Tuning an antibody Fv against a DUF2285 domain protein

The target is a DUF2285 domain-containing protein from Sphingomonadales.

Target sequence: MIAVERRAPEGDVVVDYDRRHLTLYAALLAAADAGRAWQDAATSLMRLDVTERDAEACWRSHLERARWIVGDGLGIAIDAFNARRPEIKVE

Starting Fv, numbered sequentially along each chain: VH: EVQLVQSGAEVKKPGESLKISCKGSGYTFTDSGIGWVRQMPGKGLEWMGDIYPDNSDTYYSEKFKVQVTISADKSISTAYLQWSSLKASDTAMYYCARVDEDGGYSLDYWGQGTLVTVSS VL: DIVMTQTPLSLSVTPGQPASISCRSSQSFSGLIFSRLLHWYLQKPGQSPQLLIYELSKRFEGVPDRFSGSGSGTDFTLKISRVEAEDVGVYYCMQGMEFKYTFGQGTKVEIK

Co-folded model of the target and the binder:
């Protein structure tokens, strides 16, 4: 998994971080819907040390970002993911 | 061009160790993950695990996580799959593939495969 | 783990006719966005698998436009508008949710 930043992106624009962490967002939403404790989700899905003071905030910011993407941000996310990304070739 | 070149076929006996390799070229090796996929004779594809060489983060299928070790040496753009003690049931084709995190974690380029035969 | 179930497991098609392959997940891909974690691969006889469709519906470089992917929720479909001889092989769907990626069982496509 690509490195998880201390806080998920904010604002109403889908960025490269969101595209690269889409599987994490899906997993966090599934864990929350299943009623899993945040400590379990943060440890197993994000590899956080839940005894660190920042761990809950890190987990919460990513879950909130995931909720925005499937909720209020859905139209923006659909447009971002439908945009073609050209293959970059190294020559 | 993006290429993944795997080490050659192996014939082994049960209990022997083995390390097979996958060398990436034509792209920045640390920008993408490398996944390993097993195909048993006459069967479908099974994801075994992947590694992200930039930070060595490694993820395993539950089925394989105690059976194999996945590693990488980014200085030579190479990922590895290894067994400490092979079983006859490890006889299969093993593919590596590049993981495109920006493309939904799709496996966009594949190695040629390494046939591993384990027989008593 | 999310189980991906393909139907049919085997398909014989007259050249030039359409083909359709279904992939069903044991768990809903909540929202259209997460359906972008679904991909299709083709393994031609004697070859390595190759990426065909990624992010639900995007054709990989070099893939002809007779291939299309669609779906949402639990149901996903790969369509070939006109099957050609070079299309024979085994087609696999794969899901990328929850870090434990799984393939469907494969659908073997043959020309009759």
């Amino acid at each position: 998994m690509i490195a998880v930043e201390r806080r998920a992106p904010e604002g109403d624009v889908v960025v490269d971080y969101d595209r690269r962490h889409l599987t994490l967002y899906a997993a966090l939403l599934a864990a929350a819907d299943a009623g899993r404790a945040w400590q379990d989700a943060a440890t197993s899905l994000m590899r956080l040390d839940v005894t660190e003071r920042d761990a809950e905030a890190c987990w919460r910011s990513h879950l909130e970002r995931a909720r925005w993407i499937v909720g209020d941000g859905l139209g923006i996310a659909i447009d971002a993911f439908n945009a073609r990304r050209p293959e970059i070739k190294v020559e | 061009e993006v290429q993944l070149v795997q080490s050659g076929a192996e014939v082994k006996k049960p209990g022997e160790s083995l390390k097979i390799s996958c060398k990436g070229s034509g792209y920045t090796f640390t920008d993408s993950g490398i996944g390993w996929v097993r195909q048993m004779p006459g069967k479908g594809l099974e994801w075994m695990g992947d590694i992200y060489p930039d930070n060595s983060d490694t993820y395993y299928s539950e089925k394989f996580k105690v059976q194999v070790t996945i590693s990488a040496d980014k200085s030579i753009s190479t990922a590895y799959l290894q067994w400490s003690s092979l079983k006859a049931s490890d006889t299969a084709m093993y593919y590596c593939a590049r993981v495109d995190e920006d493309g939904g974690y799709s496996l966009d380029y594949w190695g040629q495969g390494t046939l591993v035969t384990v027989s008593s | 783990d999310i189980v991906m179930t393909q139907t049919p497991l085997s398909l014989s098609v007259t050249p030039g006719q359409p083909a359709s392959i279904s992939c069903r997940s044991s768990q809903s891909f909540s929202g259209l966005i997460f359906s972008r974690l679904l991909h299709w691969y083709l393994q031609k006889p004697g070859q390595s698998p190759q990426l065909l469709i990624y992010e639900l519906s995007k054709r990989f470089e070099g893939v002809p436009d007779r291939f299309s992917g669609s779906g949402s929720g639990t149901d996903f479909t790969l369509k070939i508008s006109r099957v050609e001889a070079e299309d024979v092989g085994v087609y696999y769907c794969m899901q990328g949710m929850e870090f434990k990626y799984t393939f469907g069982q494969g659908t073997k496509v043959e020309i009759k």

All structures and outcomes here come from comparing computed models, and none is measured.

Trial 1 combines VH Y52M with VL G96Q and F99Y. The original residues respectively touch target M1, make a backbone hydrogen bond to target T23, and cover target T23, L24 and A27. If we introduce all three, we see looser predicted binding. The variant cannot be placed reliably, and no single mutation can be blamed.

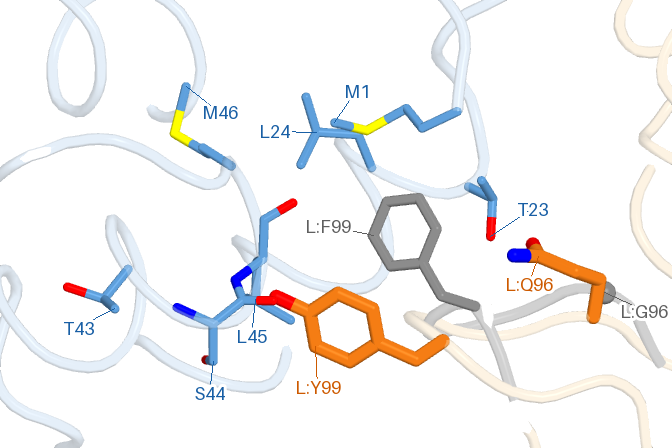
VL F99Y and G96Q overlaid on the earlier pose near target T23 and L24, with old side chains gray, new ones orange and target residues blue. Throughout, dashed lines are the polar contacts of just the one model drawn; some don't hold up in repeat predictions, and the text doesn't count them.

Trial 2 pairs VL I33F with G96D. The isoleucine sits among target L22, I69, A77, I78 and F81, while the glycine bonds to target T23. This set is predicted to underperform the incumbent, still the starting design. No dependable pose emerges. The ring may crowd the hydrophobic patch, or the carboxylate may be costly to bury.

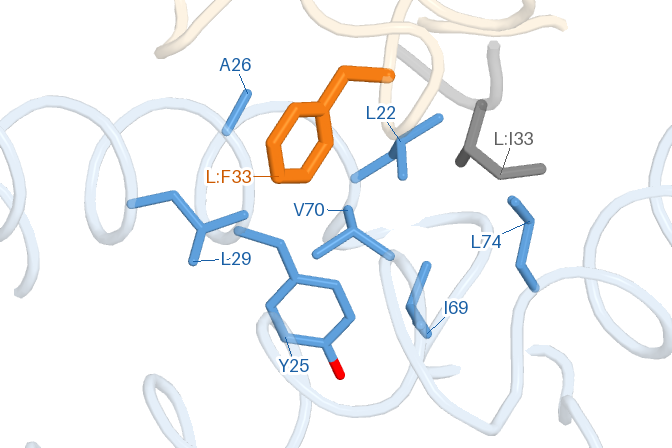
VL I33F overlaid on the earlier pose near target L22, I69 and L74.

Trial 3 makes VH Y59F and VL L32I, where the tyrosine touches target M1 and R47 and the leucine touches target I78. The Fv is predicted to bind about as tightly as the incumbent, which stays. The phenylalanine keeps only target R47, and the isoleucine moves to target L74. These conservative swaps seem merely to reshuffle contacts.

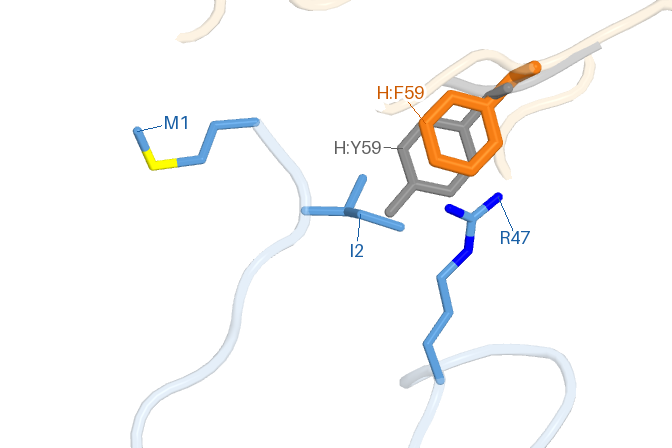
VH Y59F beside target M1 and R47.

Trial 4 tries VL E98M and F99W. The glutamate's backbone bonds to target T23, both residues touch target A27, and the phenylalanine also covers target T23 and L24. The modelled interaction loses strength against the incumbent. Without a trustworthy pose, an oversized tryptophan is only a guess at the cause.

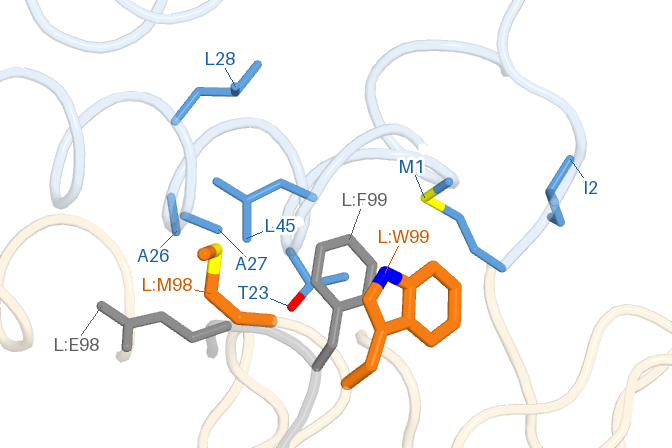
VL E98M and F99W overlaid on the earlier pose near target T23 and A27.

Trial 5 brings VH N55E and E101W. The asparagine grazes target M1 and A3, and the glutamate rests on target I2. The model suggests this Fv may well bind just as before, so neither is kept. The tryptophan reaches target I2 and R20, but VH D102 loses its salt bridge to that arginine, perhaps cancelling the gain. VH E55 remains peripheral.

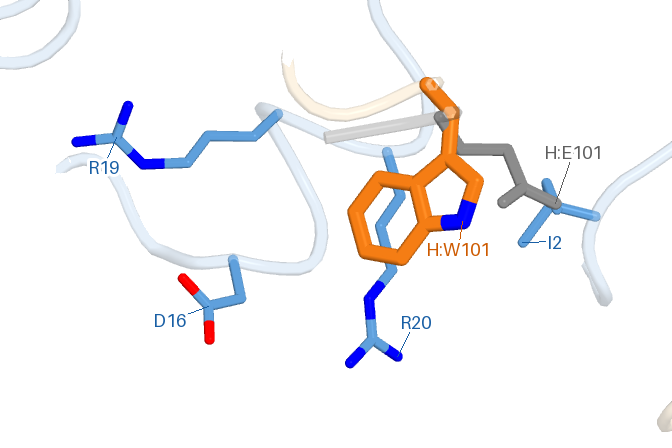
VH E101W beside target I2 and R20.

Trial 6, VH D100Q, neutralizes a side chain salt-bridged to target R85. We see steady predicted binding, and the incumbent stays. The glutamine finds no lasting partner, and the bridge from VH D102 to target R20 also goes. Such pairs may contribute little here, since water competes for exposed charges.

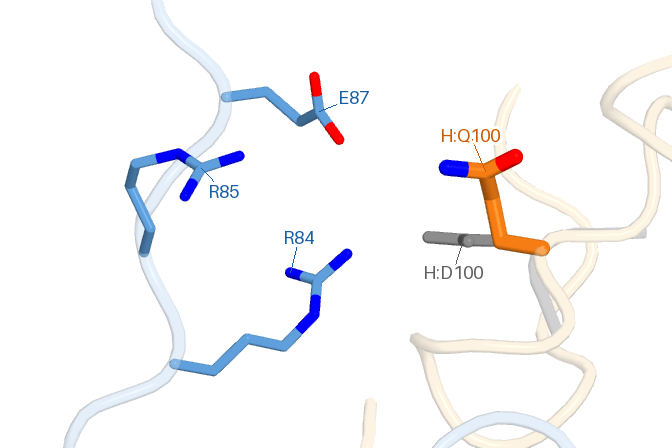
VH D100Q near target R84, R85 and E87.

Trial 7 combines VL F34V and E55A. The ring lies against target L22, Y25, A26, L29 and V70, while the glutamate brushes target F81. The pair falls below the incumbent in the prediction, with no reliable pose. Valine probably cannot fill the ring's space, although losing the glutamate could also matter.

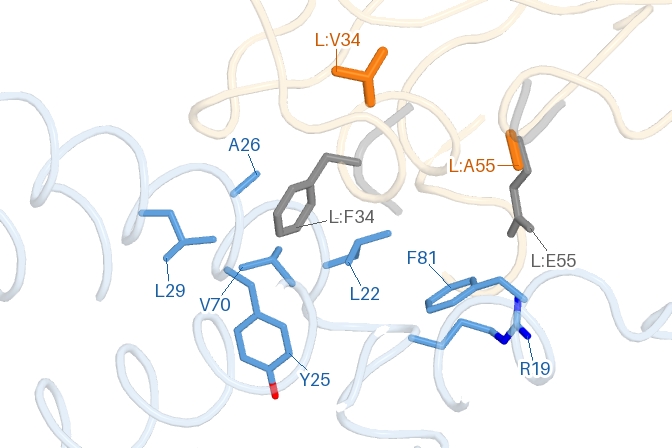
VL F34V and E55A overlaid on the earlier pose near target R19, Y25, L29 and F81.

Trial 8 is VH G104L, at a CDR-H3 glycine with no stable target contact. Following this mutation, the Fv is predicted to bind more tightly and becomes the incumbent. The leucine settles against target R19, L22 and F81. Covering this largely hydrophobic surface apparently outweighs some packing lost by VH Y105 and VL L32 and I33.

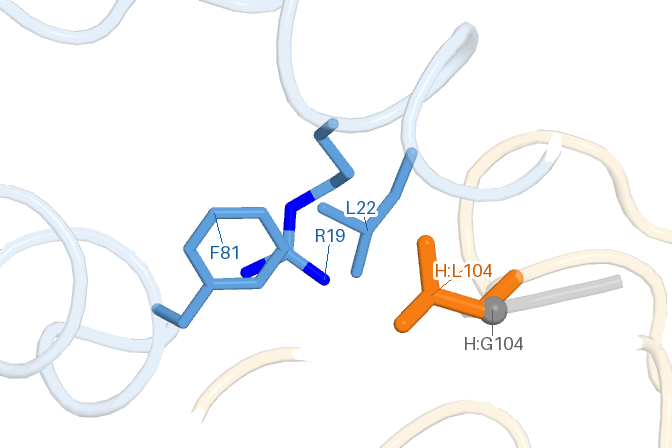
VH G104L beside target R19, L22 and F81.

Trial 9, VL G31H, replaces a CDR-L1 glycine that also lacks a steady partner. The modelled interaction gains strength over the incumbent, and the mutation is kept. Histidine leans on target V70, probably extending the patch that VL F34 covers.

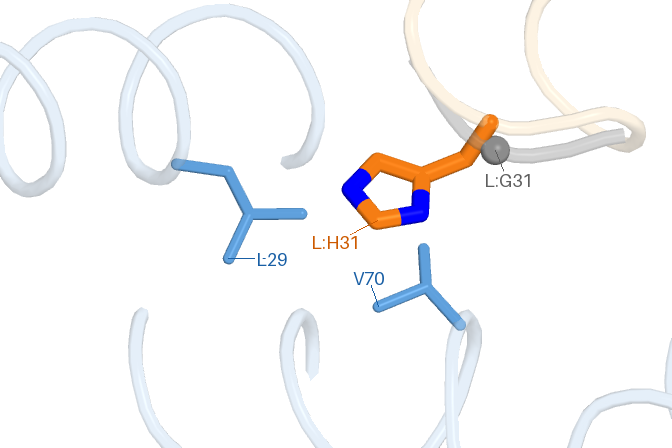
VL G31H near target L29 and V70.

Trial 10 is VL I33Y, where the isoleucine currently touches target L22, A77, I78 and F81. With it, the Fv is expected to bind far less avidly, and no convincing pose remains. Together with the phenylalanine in trial 2, this suggests a pocket suited to a compact aliphatic side chain.

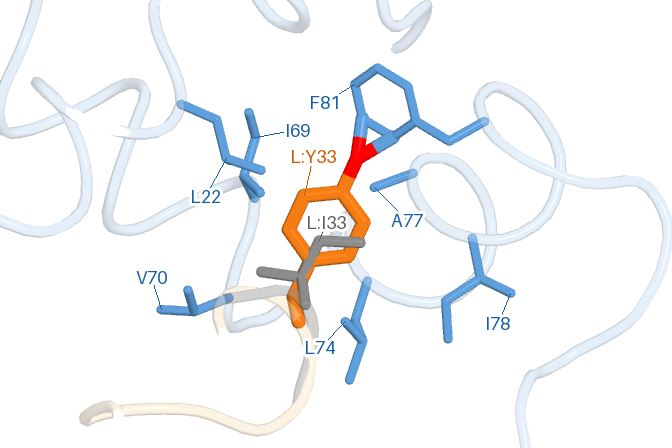
VL I33Y among target L22, A77, I78 and F81.

Trial 11, VL E55M, replaces a CDR-L2 glutamate that now forms a salt bridge with target R19. If we introduce it, predicted binding is much looser. Methionine touches target F81, but the bridge disappears and VH L104 also loses target R19. The acid may hold that arginine in place for the leucine.

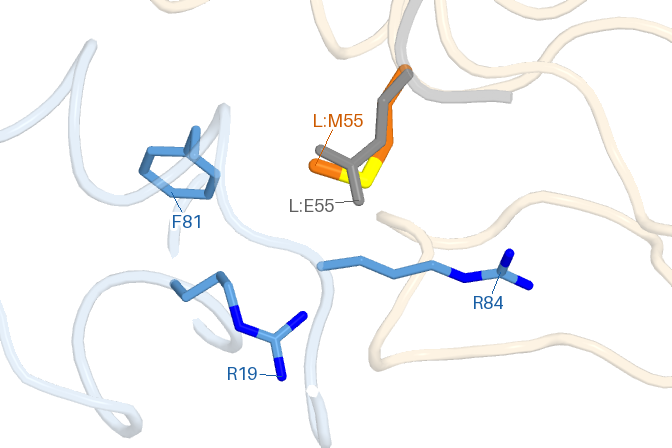
VL E55M near target R19 and F81.

Trial 12 makes VH E101F, at a glutamate now resting on target R20. It roughly matches the incumbent in the prediction and is not kept. The ring touches target I2 instead, and VH Y105 loses its packing against target R20. As in trial 5, aromatic bulk here seems to buy nothing.

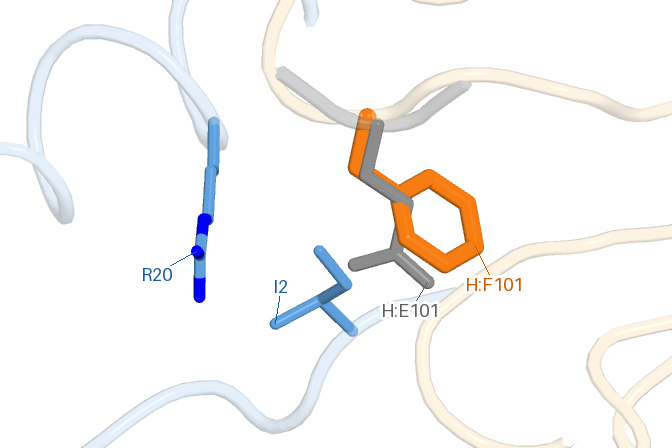
VH E101F beside target I2 and R20.

Trial 13 combines VH D102E with VL K58R and G96V. The aspartate bridges to target R20 and makes a backbone bond to target R19. The lysine bonds to target F81's backbone near the similarly charged R19, and the glycine bonds to target T23. Following these mutations, predicted binding tightens, and all three carry forward. The glutamate keeps both links and adds a bridge to target R84, despite nearing the acidic target D16. The arginine bonds to target R84's backbone, while the valine only grazes target T23. Longer reach may help, but no mutation is isolated.

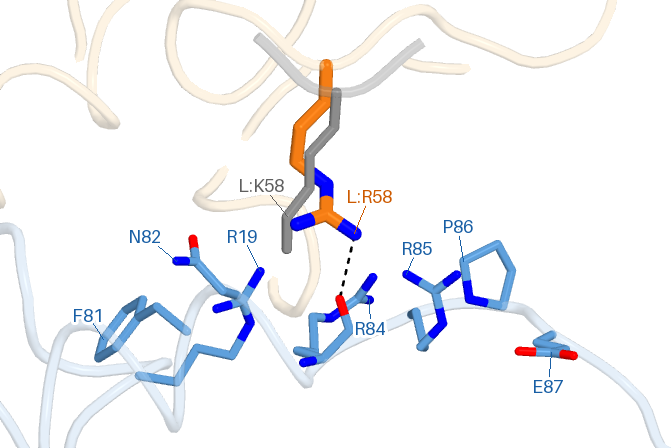
VL K58R near target R19, F81 and R84.

Trial 14 pairs VH Y105N with VL M97L. The tyrosine touches target I2, R20 and T23 and bonds to that arginine's backbone, while the methionine touches target A26. The computed interaction gains strength, so both join the incumbent. Asparagine hydrogen-bonds to target T23, leucine makes only glancing contact, and VH D57 picks up target R47. A small polar residue may fit better here, though either mutation could be responsible.

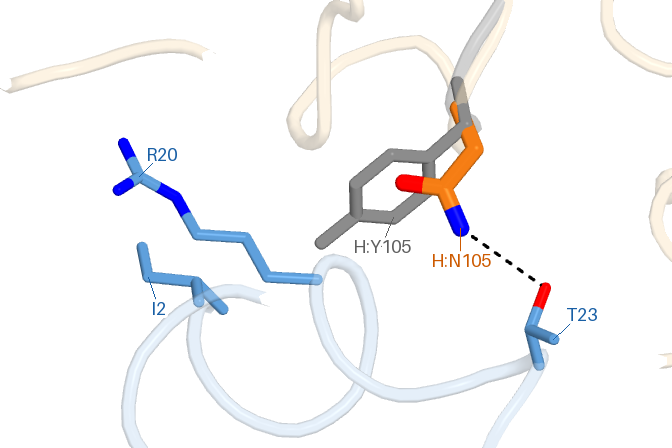
VH Y105N near target I2, R20 and T23.

Trial 15 makes VH E101D with VL R36G and R58K. The glutamate touches target I2 and R20. VL R36 lies on target F81 and bonds to target N82, while VL R58 now bonds to target F81's backbone. With these mutations, the Fv is expected to bind far less avidly. The aspartate keeps target I2 and the lysine keeps the backbone bond, but glycine holds nothing, and VH L104 loses target R19 and F81. Removing VL R36 is the likeliest cause, though it is not tested alone.

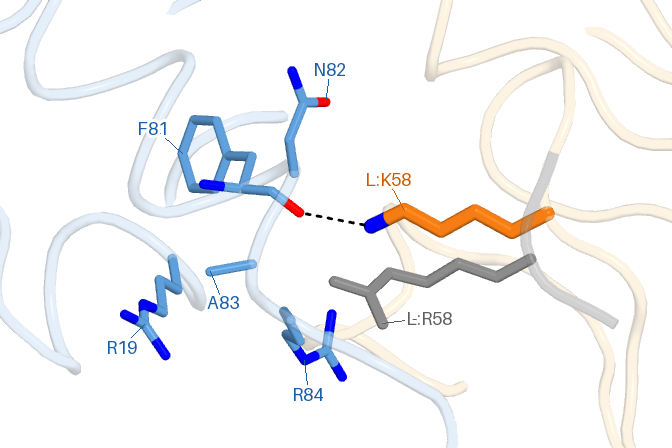
VL R58K near target R19, F81 and N82.

The best design is the incumbent from trial 14, predicted to bind far better than the start. It carries VH D102E, G104L and Y105N, plus VL G31H, K58R, G96V and M97L.

Final sequence: VH: EVQLVQSGAEVKKPGESLKISCKGSGYTFTDSGIGWVRQMPGKGLEWMGDIYPDNSDTYYSEKFKVQVTISADKSISTAYLQWSSLKASDTAMYYCARVDEEGLNSLDYWGQGTLVTVSS VL: DIVMTQTPLSLSVTPGQPASISCRSSQSFSHLIFSRLLHWYLQKPGQSPQLLIYELSRRFEGVPDRFSGSGSGTDFTLKISRVEAEDVGVYYCMQVLEFKYTFGQGTKVEIK

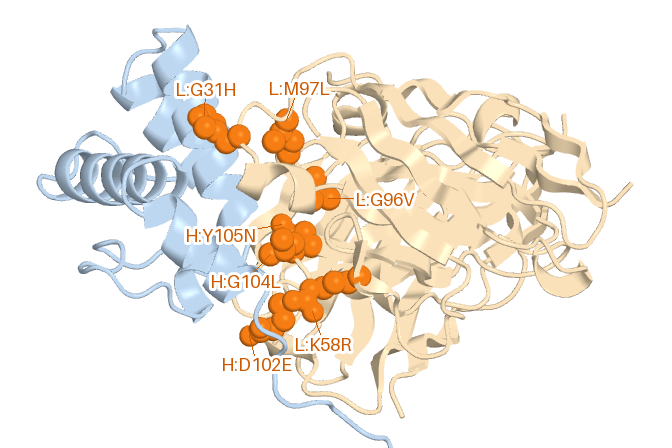
The final complex, with the target pale blue, the binder pale orange and mutated side chains as orange spheres.

The predictions favor hydrophobic coverage around target L22, V70 and F81: a compact aliphatic residue at VL 33, an aromatic at VL 34, leucine at VH 104 and histidine at VL 31. The last two, both replacing glycines without steady contacts, are the only individually isolated gains. Around that core, they favor an acid at VL 55 for target R19 and probably arginine at VL 36 for target F81 and N82. Glutamate at VH 102 facing target R20 and asparagine at VH 105 facing target T23 have support only in combinations.

The models argue against an aromatic at VL 33 or an uncharged VL 55 and, less certainly, against shrinking VL 34 or 36, enlarging VL F99, or putting glutamine or aspartate at VL 96. Extra bulk at VH 101 brings no predicted benefit.